Researcher: The target is a HicB-like antitoxin domain-containing protein from Cytophagales.

Target sequence: MHEMKSRNYKVHITKQEDGGYMANIPSLQHCFSFGETIEEAIEHVKEALEGVLMVMEEKGLPIPDDNDVIEASITISESSSKNRLSNLVSA

Starting nanobody, numbered sequentially along the chain: QVQLQESGGGLVQAGGSLRLSCAVSGSISTFLFMDWYRQAPGKQRELVASLLGDGTTYYADSVKGRFTITRDNAKNTVYLQMNSLKPEDTAVYYCHAVRLSPGSLTRLEEYWGQGTQVTVSS

Co-folded model of the target and the binder:
Amino acid sequence: MHEMKSRNYKVHITKQEDGGYMANIPSLQHCFSFGETIEEAIEHVKEALEGVLMVMEEKGLPIPDDNDVIEASITISESSSKNRLSNLVSA
Amino acid sequence: QVQLQESGGGLVQAGGSLRLSCAVSGSISTFLFMDWYRQAPGKQRELVASLLGDGTTYYADSVKGRFTITRDNAKNTVYLQMNSLKPEDTAVYYCHAVRLSPGSLTRLEEYWGQGTQVTVSS
């Protein structure tokens, strides 16, 4: 009996301005869904992901691994606004 | 509903070229897969080329180096450039597309064109 392989995918959750949440799978472009709660958004994107992976398998396409998705942070120093001089030396 | 319409098929001599077009009645920028399949008489339909939403392409071994799938998002059209055609490329070619349903984004929607005949004479 062949053991089923488990796959892990990162999910990014974005709170929407009009309420609710978007969930997307960064390793699969266009794989995203919505929910009224975080849990619902995750449930919906999982259903979408399962469908997408099944279609890729049926086509014989390579299944992407989440190992290629690297999450990092960049810190940007916010300098105080420098006043742009309205320099009117001429005119 | 999305509709797919192939064009560009026809009769061509071996070694020749054809470009198939698939006009889509909706935006193609949101599709997960846009594909070409083919079916020769008495054979199963087979994937020829696939273009993923991120631009990644895949080709059947029998057509690698000879066929190229592309898209034009502004025209909502997918193309299959077929070069160095061989008699074994003779088949009905089908455009195929897959997206998440625009409402729920939880169900896949598949669309098929009607097919266009390609005949390659020796």
């Amino acid at each position: 009996m062949h053991e089923m392989k488990s796959r892990n995918y990162k999910v990014h959750i974005t709170k929407q301005e009009d309420g609710g949440y978007m969930a997307n799978i960064p390793s699969l472009q266009h794989c995203f869904s919505f929910g009224e709660t975080i849990e619902e958004a995750i449930e919906h994107v999982k259903e979408a992901l399962e469908g997408v992976l099944m279609v890729m398998e049926e086509k014989g396409l390579p299944i992407p691994d989440d190992n290629d998705v690297i999450e990092a942070s960049i810190t940007i120093s916010e300098s105080s606004s420098k006043n742009r001089l309205s320099n009117l030396v001429s005119a | 509903q999305v509709q797919l319409q192939e064009s560009g098929g026809g009769l061509v001599q071996a070694g020749g070229s054809l470009r198939l077009s698939c006009a889509v009645s909706g935006s193609i920028s949101t599709f997960l897969f846009m594909d070409w399949y083919r079916q020769a008489p008495g054979k199963q339909r087979e994937l020829v080329a696939s273009l993923l939403g991120d631009g990644t392409t895949y080709y059947a071994d029998s057509v690698k180096g000879r066929f190229t799938i592309t898209r034009d998002n502004a025209k909502n059209t997918v193309y299959l450039q077929m070069n160095s055609l061989k008699p074994e490329d003779t088949a009905v070619y089908y455009c195929h597309a897959v997206r998440l349903s625009p409402g729920s984004l939880t169900r896949l929607e598949e669309y098929w064109g009607q097919g266009t005949q390609v005949t390659v004479s020796s």

Modeller: Every structure and outcome here reflects a prediction of the interface, not a laboratory measurement.

Researcher: Does the binder mutation Leu105Ile give the target a stronger partner than the starting design?

Modeller: No, a weaker one is predicted. In CDR3, Leu105 rests on target strand residues Phe32, Ser33 and Phe34, with a backbone hydrogen bond to Ser33. With isoleucine, the binder cannot be placed reliably. Branching beside the backbone may fit this strand poorly.

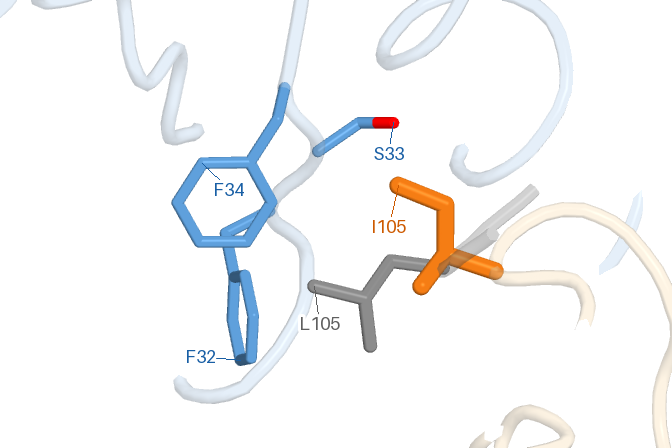
Leu105Ile, with the old side chain gray, the new one orange, and target Phe32, Ser33 and Phe34 blue. Only one of the repeated predictions is pictured each time, with dashes for its possible hydrogen bonds; the description keeps to bonds found in a majority of the models.

Researcher: Does Thr30Leu enhance binding to the target?

Modeller: No, predicted binding is essentially unaltered. In CDR1, Thr30 grazes target His30, whereas leucine packs against it. However, binder Asp54 loses its backbone hydrogen bond to target Gln29, perhaps offsetting the gain. The starting design stays.

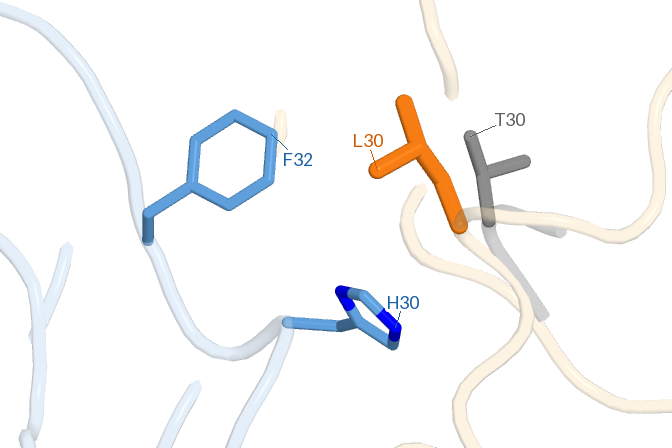
Thr30Leu beside target His30 and Phe32.

Researcher: Is His96Tyr a gain-of-affinity mutation?

Modeller: No, it sharply reduces predicted affinity. His96 in CDR3 only brushes target Lys59, yet tyrosine leaves no dependable binding arrangement. The larger ring may crowd the binder residues surrounding that lysine: Asp35, Tyr37 and Leu47.

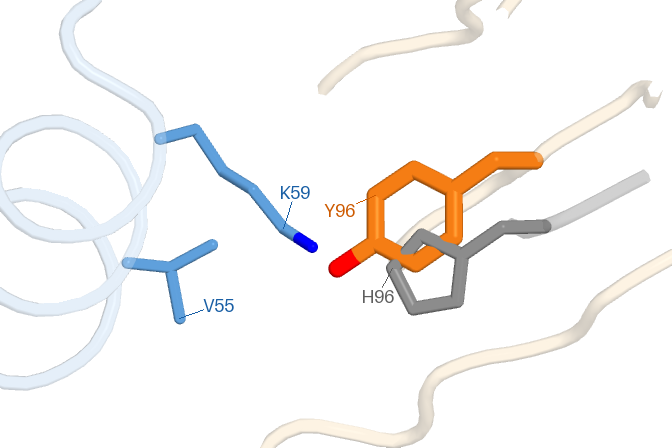
His96Tyr near target Val55 and Lys59.

Researcher: Should Leu105Tyr be considered a downgrade from the running best?

Modeller: No, it is a predicted upgrade and becomes the running best. Tyrosine keeps leucine's contacts with target Phe32, Ser33 and Phe34, including the backbone hydrogen bond. Elsewhere, binder Leu32 gains target Val52, while binder Asp54 loses its hydrogen bond. An aromatic ring plausibly suits a strand displaying phenylalanines.

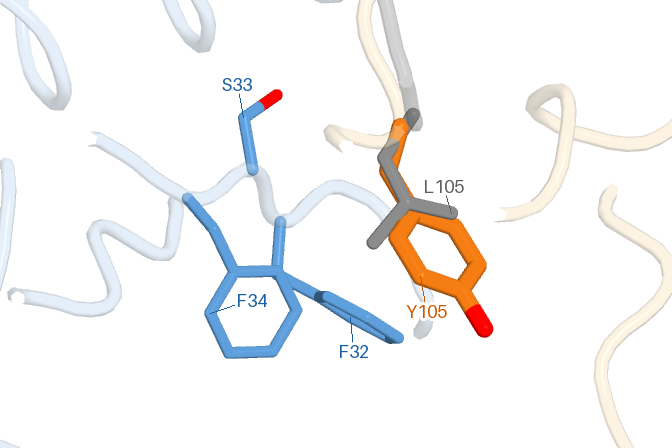
Leu105Tyr with target Phe32, Ser33 and Phe34.

Researcher: With Tyr105 in place, what would you anticipate from Thr30Leu?

Modeller: An improvement in predicted binding, so Leu30 is carried forward too. Where threonine skims target His30, leucine now lies against both His30 and Phe32. Binder Tyr105 also touches that phenylalanine, so a shared hydrophobic patch may explain why a previously neutral mutation helps here.

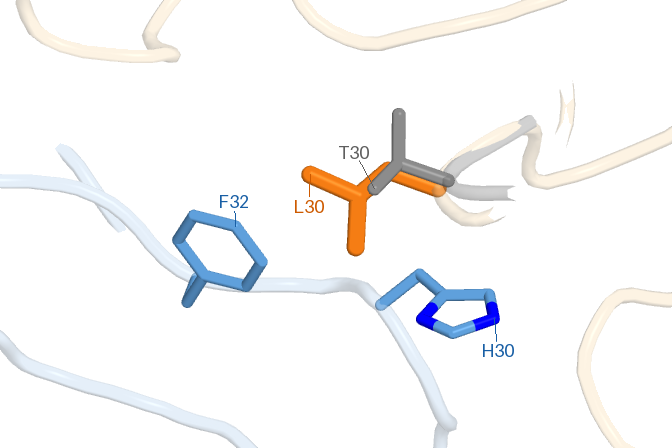
Thr30Leu with target His30 and Phe32.

Researcher: Could you check whether Ser29Ala makes a stronger partner than the running best?

Modeller: An equivalent one is predicted, so Ser29 stays. Either residue makes a backbone hydrogen bond to target His30, suggesting the hydroxyl is dispensable. A new backbone bond between binder Thr106 and target Ala48 brings no evident benefit.

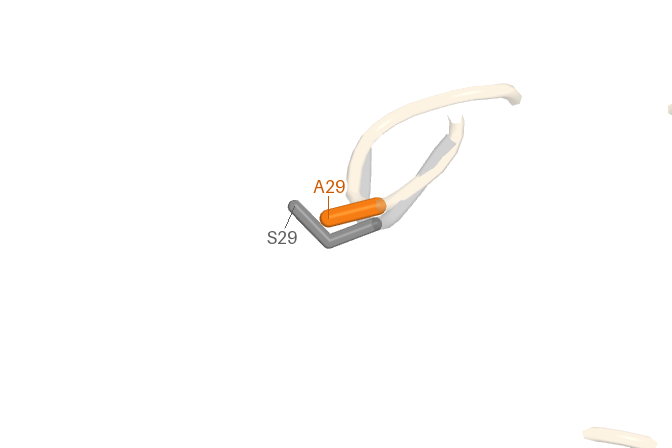
Ser29Ala, with no target residue close enough to draw.

Researcher: Does the candidate combining Phe33Tyr, Asp54Gln, Tyr58Phe and Leu100Val enhance binding?

Modeller: No, it greatly reduces predicted binding, and no trustworthy complex emerges. Beforehand, binder Phe33 nestles among target Val52, Val55, Met56, Lys59 and Leu61. Binder Asp54 meets target Gln29, Tyr58 covers target Leu61 and Pro62, and Leu100 touches target Cys31 and Ala48. Burying a hydroxyl at position 33 could be costly, but no mutation can be blamed individually.

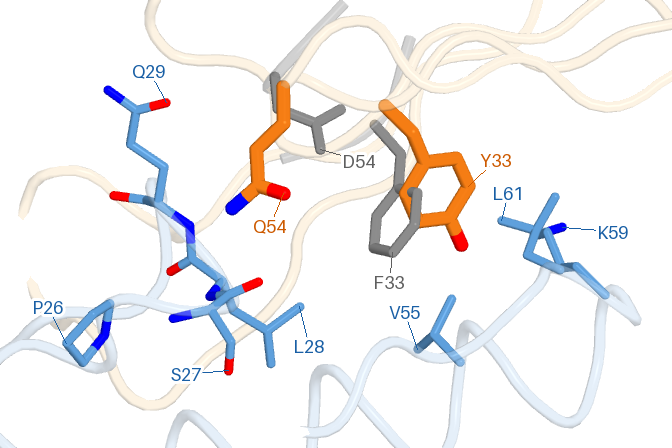
Phe33Tyr and Asp54Gln, with target residues including Gln29, Val55, Lys59 and Leu61.

Researcher: Do Leu30Val, Phe33Val, Tyr58Gly and Tyr105Trp together bring a gain in affinity?

Modeller: No, modelled affinity falls. Val30 scarcely reaches target His30, Val33 retains only target Lys59, and Gly58 just grazes target Leu61. Trp105 holds the strand, and binder Asp35, Leu52 and Asp54 gain contacts, but these apparently cannot replace the packing lost by shrinking the other side chains.

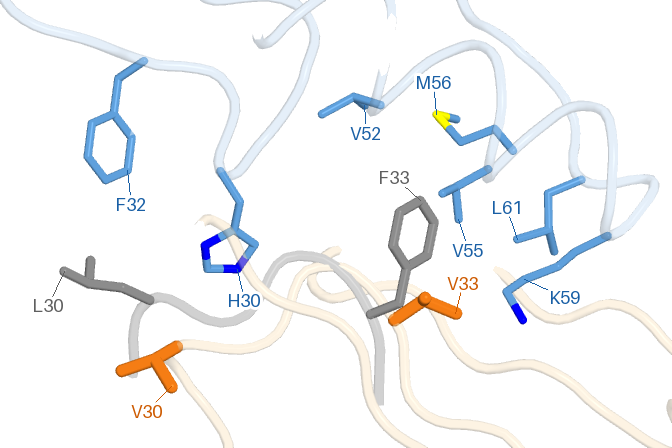
Phe33Val and Leu30Val, with target residues including His30, Phe32, Val52 and Lys59.

Researcher: Is Leu30His a downgrade from the running best?

Modeller: Yes, a predicted downgrade. Leucine covers target His30 and Phe32, while the binder's new histidine hardly meets the target's His30. Binder Leu32 also loses target Cys31, although Tyr105 adds packing against target Ser33. The more polar ring seems a poor substitute for leucine's hydrophobic reach.

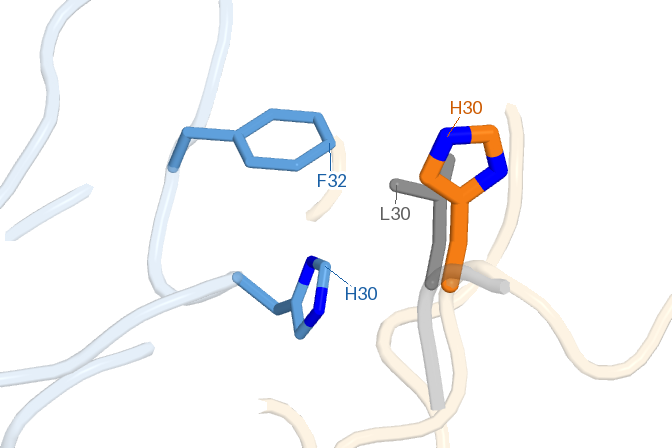
Binder Leu30His beside target His30 and Phe32.

Researcher: What would you anticipate from Tyr58His, Leu100Phe, Ser104Thr and Tyr105Phe together?

Modeller: A steep decline in predicted binding. His58 loses target Pro62, and Phe100 trades target Cys31 for Val52. Thr104 keeps the backbone bond to target Phe34 and adds packing there and on target His44, while Phe105 preserves the strand contacts. Meanwhile, binder Ser29 and Leu30 lose target His30, and Leu32 loses target Cys31. The bulkier Phe100 might displace CDR1, though its effect is not isolated.

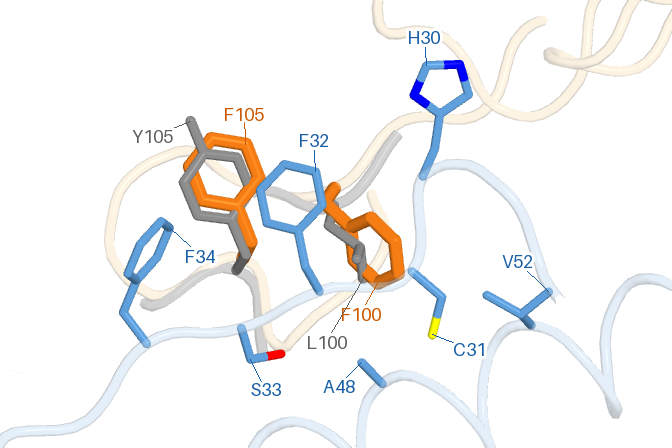
Leu100Phe and Tyr105Phe with target His30 through Phe34, Ala48 and Val52.

Researcher: Does Asp35Tyr give the target a stronger partner?

Modeller: No, a much weaker one is predicted. Asp35 forms a salt bridge with target Lys59, and with tyrosine the binder's placement becomes uncertain. Losing the negative charge and adding bulk could both contribute.

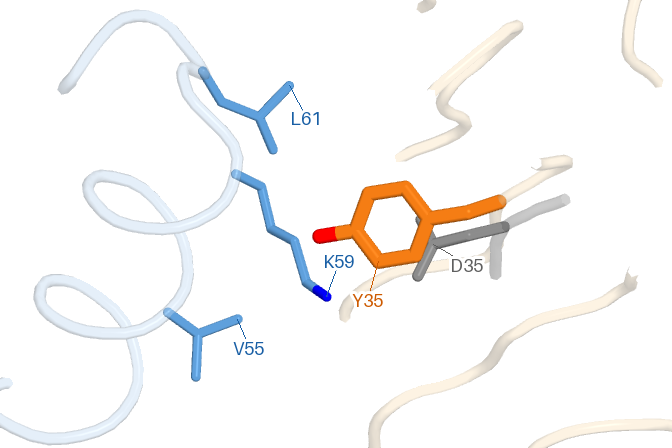
Asp35Tyr near target Val55, Lys59 and Leu61.

Researcher: Does combining Leu30Ser, Asp54Asn, Tyr58Asn and Tyr105Phe enhance binding?

Modeller: No, computed binding drops substantially. Ser30 makes no lasting contact, Asn54 only skims target Gln29, and Asn58 keeps target Leu61 but loses Pro62. Phe105 maintains the strand contacts. Binder Leu52 gains target Leu61, while Leu32 loses target Val52. Thinner packing across CDR1 and CDR2 is a likely explanation.

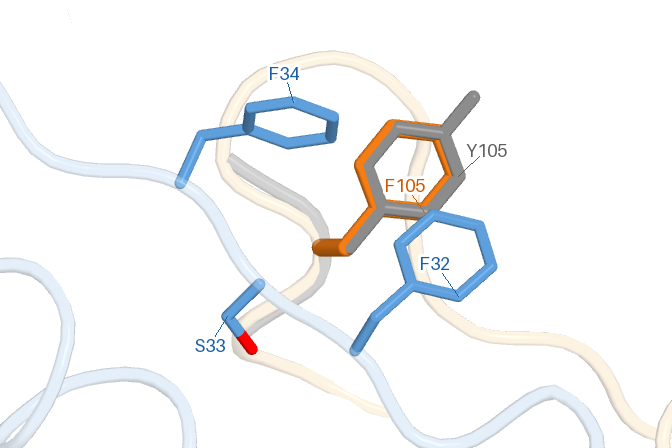
Tyr105Phe with target Phe32, Ser33 and Phe34.

Researcher: Is Thr106Tyr a gain-of-affinity mutation?

Modeller: No, it reduces predicted affinity. Both side chains lie against target helix residues His44 and Glu47. Binder Tyr105 gains packing on target Ser33 and Leu32 loses target Cys31, but these shifts do not clearly explain the decline.

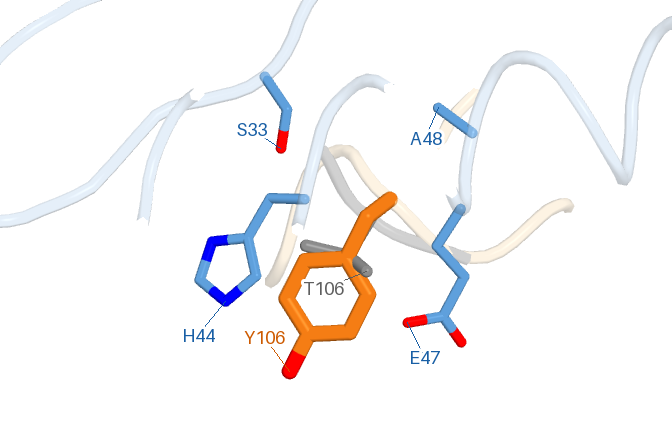
Thr106Tyr with target Ser33, His44, Glu47 and Ala48.

Researcher: Should the candidate with Ser29Ala, Phe31Met, Thr56Ser and Glu110His be considered a downgrade?

Modeller: No, a predicted upgrade, and all four mutations enter the running best. Met31 makes a backbone hydrogen bond to target His30, which Phe31 only brushes, and binder Tyr105 adds packing on target Ser33. Ala29 keeps its backbone bond, position 56 still lacks steady contact, and position 110 still grazes target Val55. The new bond may help, but the credit belongs to the combination.

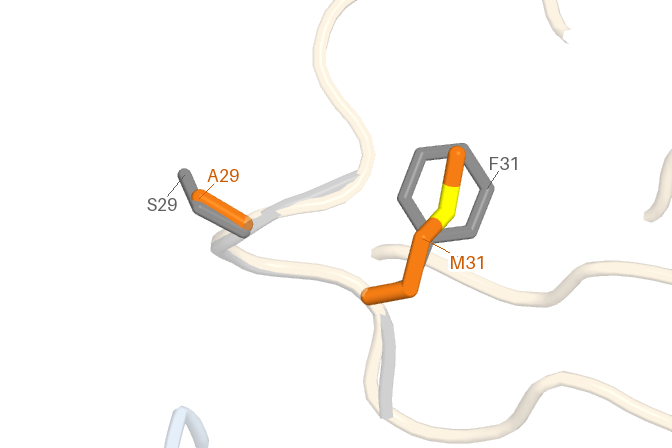
Ser29Ala and Phe31Met, with no target residue close enough to draw.

Researcher: What outcome would you expect from Leu100Pro?

Modeller: A large decline in modelled binding. Leucine spans target Cys31 and Ala48, whereas proline merely brushes target His30. Binder Leu30 also loses target His30, and Leu32 loses target Cys31 and Val52. Proline's short reach and constrained backbone may disturb both CDR3 and neighbouring CDR1.

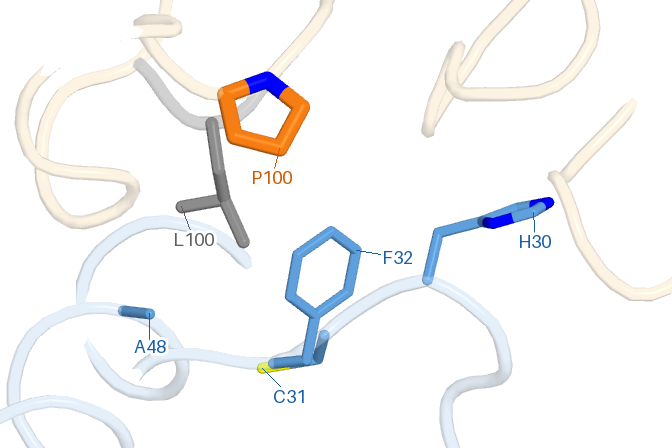
Leu100Pro with target His30, Cys31, Phe32 and Ala48.

Researcher: Do Leu32Val, Leu52Tyr, Ser104Asp and His110Pro together make a stronger partner?

Modeller: No, a far weaker one is predicted, with no reliable docking arrangement. In the running best, Leu32 contacts target His30, Cys31 and Val52, and Ser104 pairs backbone to backbone with target Phe34. Leu52 lightly touches target Met56 and Leu61, as His110 does target Val55. Lost packing, added bulk, new charge or backbone strain could each be responsible.

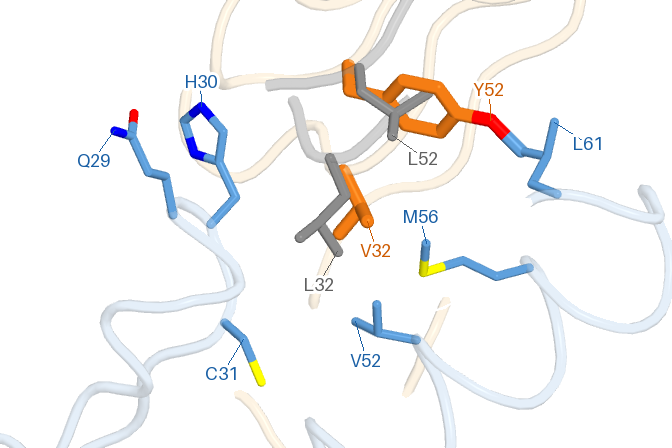
Leu32Val and Leu52Tyr, with target residues including His30, Cys31, Val52 and Met56.

Researcher: Does Tyr58Arg enhance binding?

Modeller: No, it reduces predicted binding. Arginine keeps the contacts with target Leu61 and Pro62 and adds a hydrogen bond to the target's Gly60 backbone, while binder Leu32 loses target Cys31. A flat ring may suit this loop better than a flexible, charged chain, despite the extra bond.

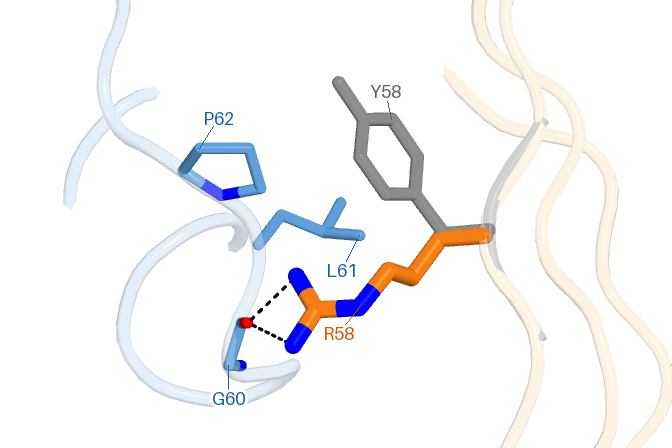
Tyr58Arg beside target Gly60, Leu61 and Pro62.

Researcher: Is there an affinity gain from combining Met31Phe, Leu52Thr, Tyr58His and Tyr105Leu?

Modeller: No, predicted affinity falls sharply. Phe31 gives up the backbone bond to target His30, Thr52 grazes only target Leu61, and His58 loses target Pro62. Leu105 keeps the strand contacts, but binder Leu100 loses target Cys31. The reversions at 31 and 105 may contribute, though they cannot be separated from the CDR2 mutations.

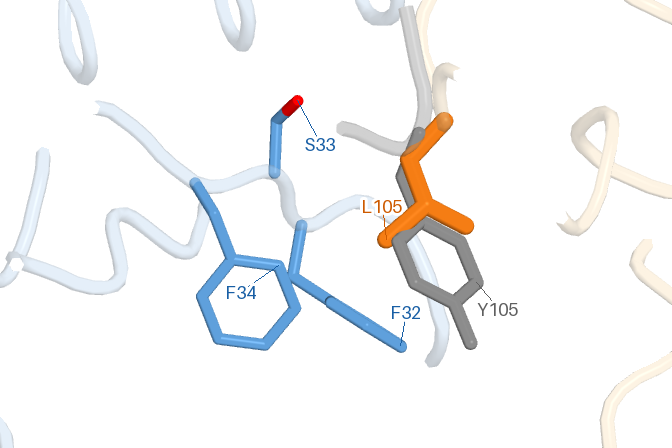
Tyr105Leu with target Phe32, Ser33 and Phe34.

Researcher: Should Leu108Ala count as a downgrade?

Modeller: Yes, a large predicted downgrade. Leu108 sits against target helix residues Gly51, Val52 and Val55, while alanine scarcely reaches Val55. Glycine probably leaves a hollow in the helix surface that leucine fills and a methyl group cannot.

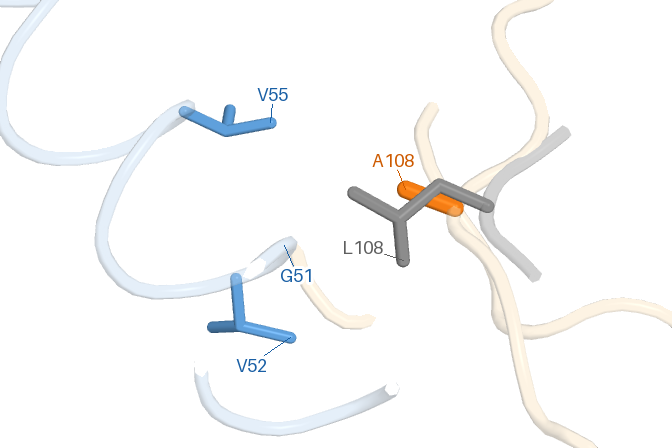
Leu108Ala with target Gly51, Val52 and Val55.

Researcher: Which candidate is best overall?

Modeller: The one carrying Ser29Ala, Thr30Leu, Phe31Met, Thr56Ser, Leu105Tyr and Glu110His. It is predicted to bind far better than the starting design, with a confidently modelled interface.

Its sequence: QVQLQESGGGLVQAGGSLRLSCAVSGSIALMLFMDWYRQAPGKQRELVASLLGDGSTYYADSVKGRFTITRDNAKNTVYLQMNSLKPEDTAVYYCHAVRLSPGSYTRLEHYWGQGTQVTVSS

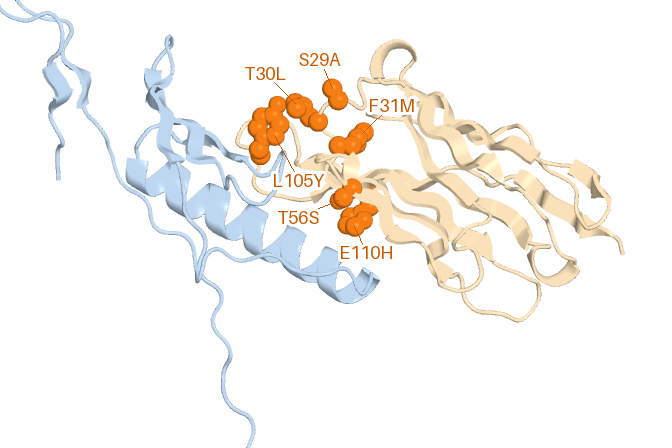
The whole final complex, with the target pale blue, the binder pale orange, and side chains that differ from the start as orange spheres.

Researcher: What does this target want from a binder?

Modeller: The predictions favor broad hydrophobic coverage. Binder Phe33 and Leu108 cover the target helix around Val52 and Val55, while binder Leu32 and Leu100 link that helix to the target loop at Cys31. Target Lys59 is best served by the binder's acidic Asp35, supported by framework Tyr37 and Leu47.

Along the target strand, they favor tyrosine over leucine or isoleucine at binder position 105 and, with that tyrosine present, leucine at 30. Tyrosine is also preferred at 58, against target Leu61 and Pro62. Backbone hydrogen bonds from binder positions 29, 31, 104 and 105 complete the interface.

They disfavor shrinking Leu108, proline at 100, histidine at 30, arginine at 58, and tyrosine at 35, 96 or 106. Keeping Leu32 and Phe33 also looks prudent, although that advice rests on their contacts and on candidates with several mutations at once.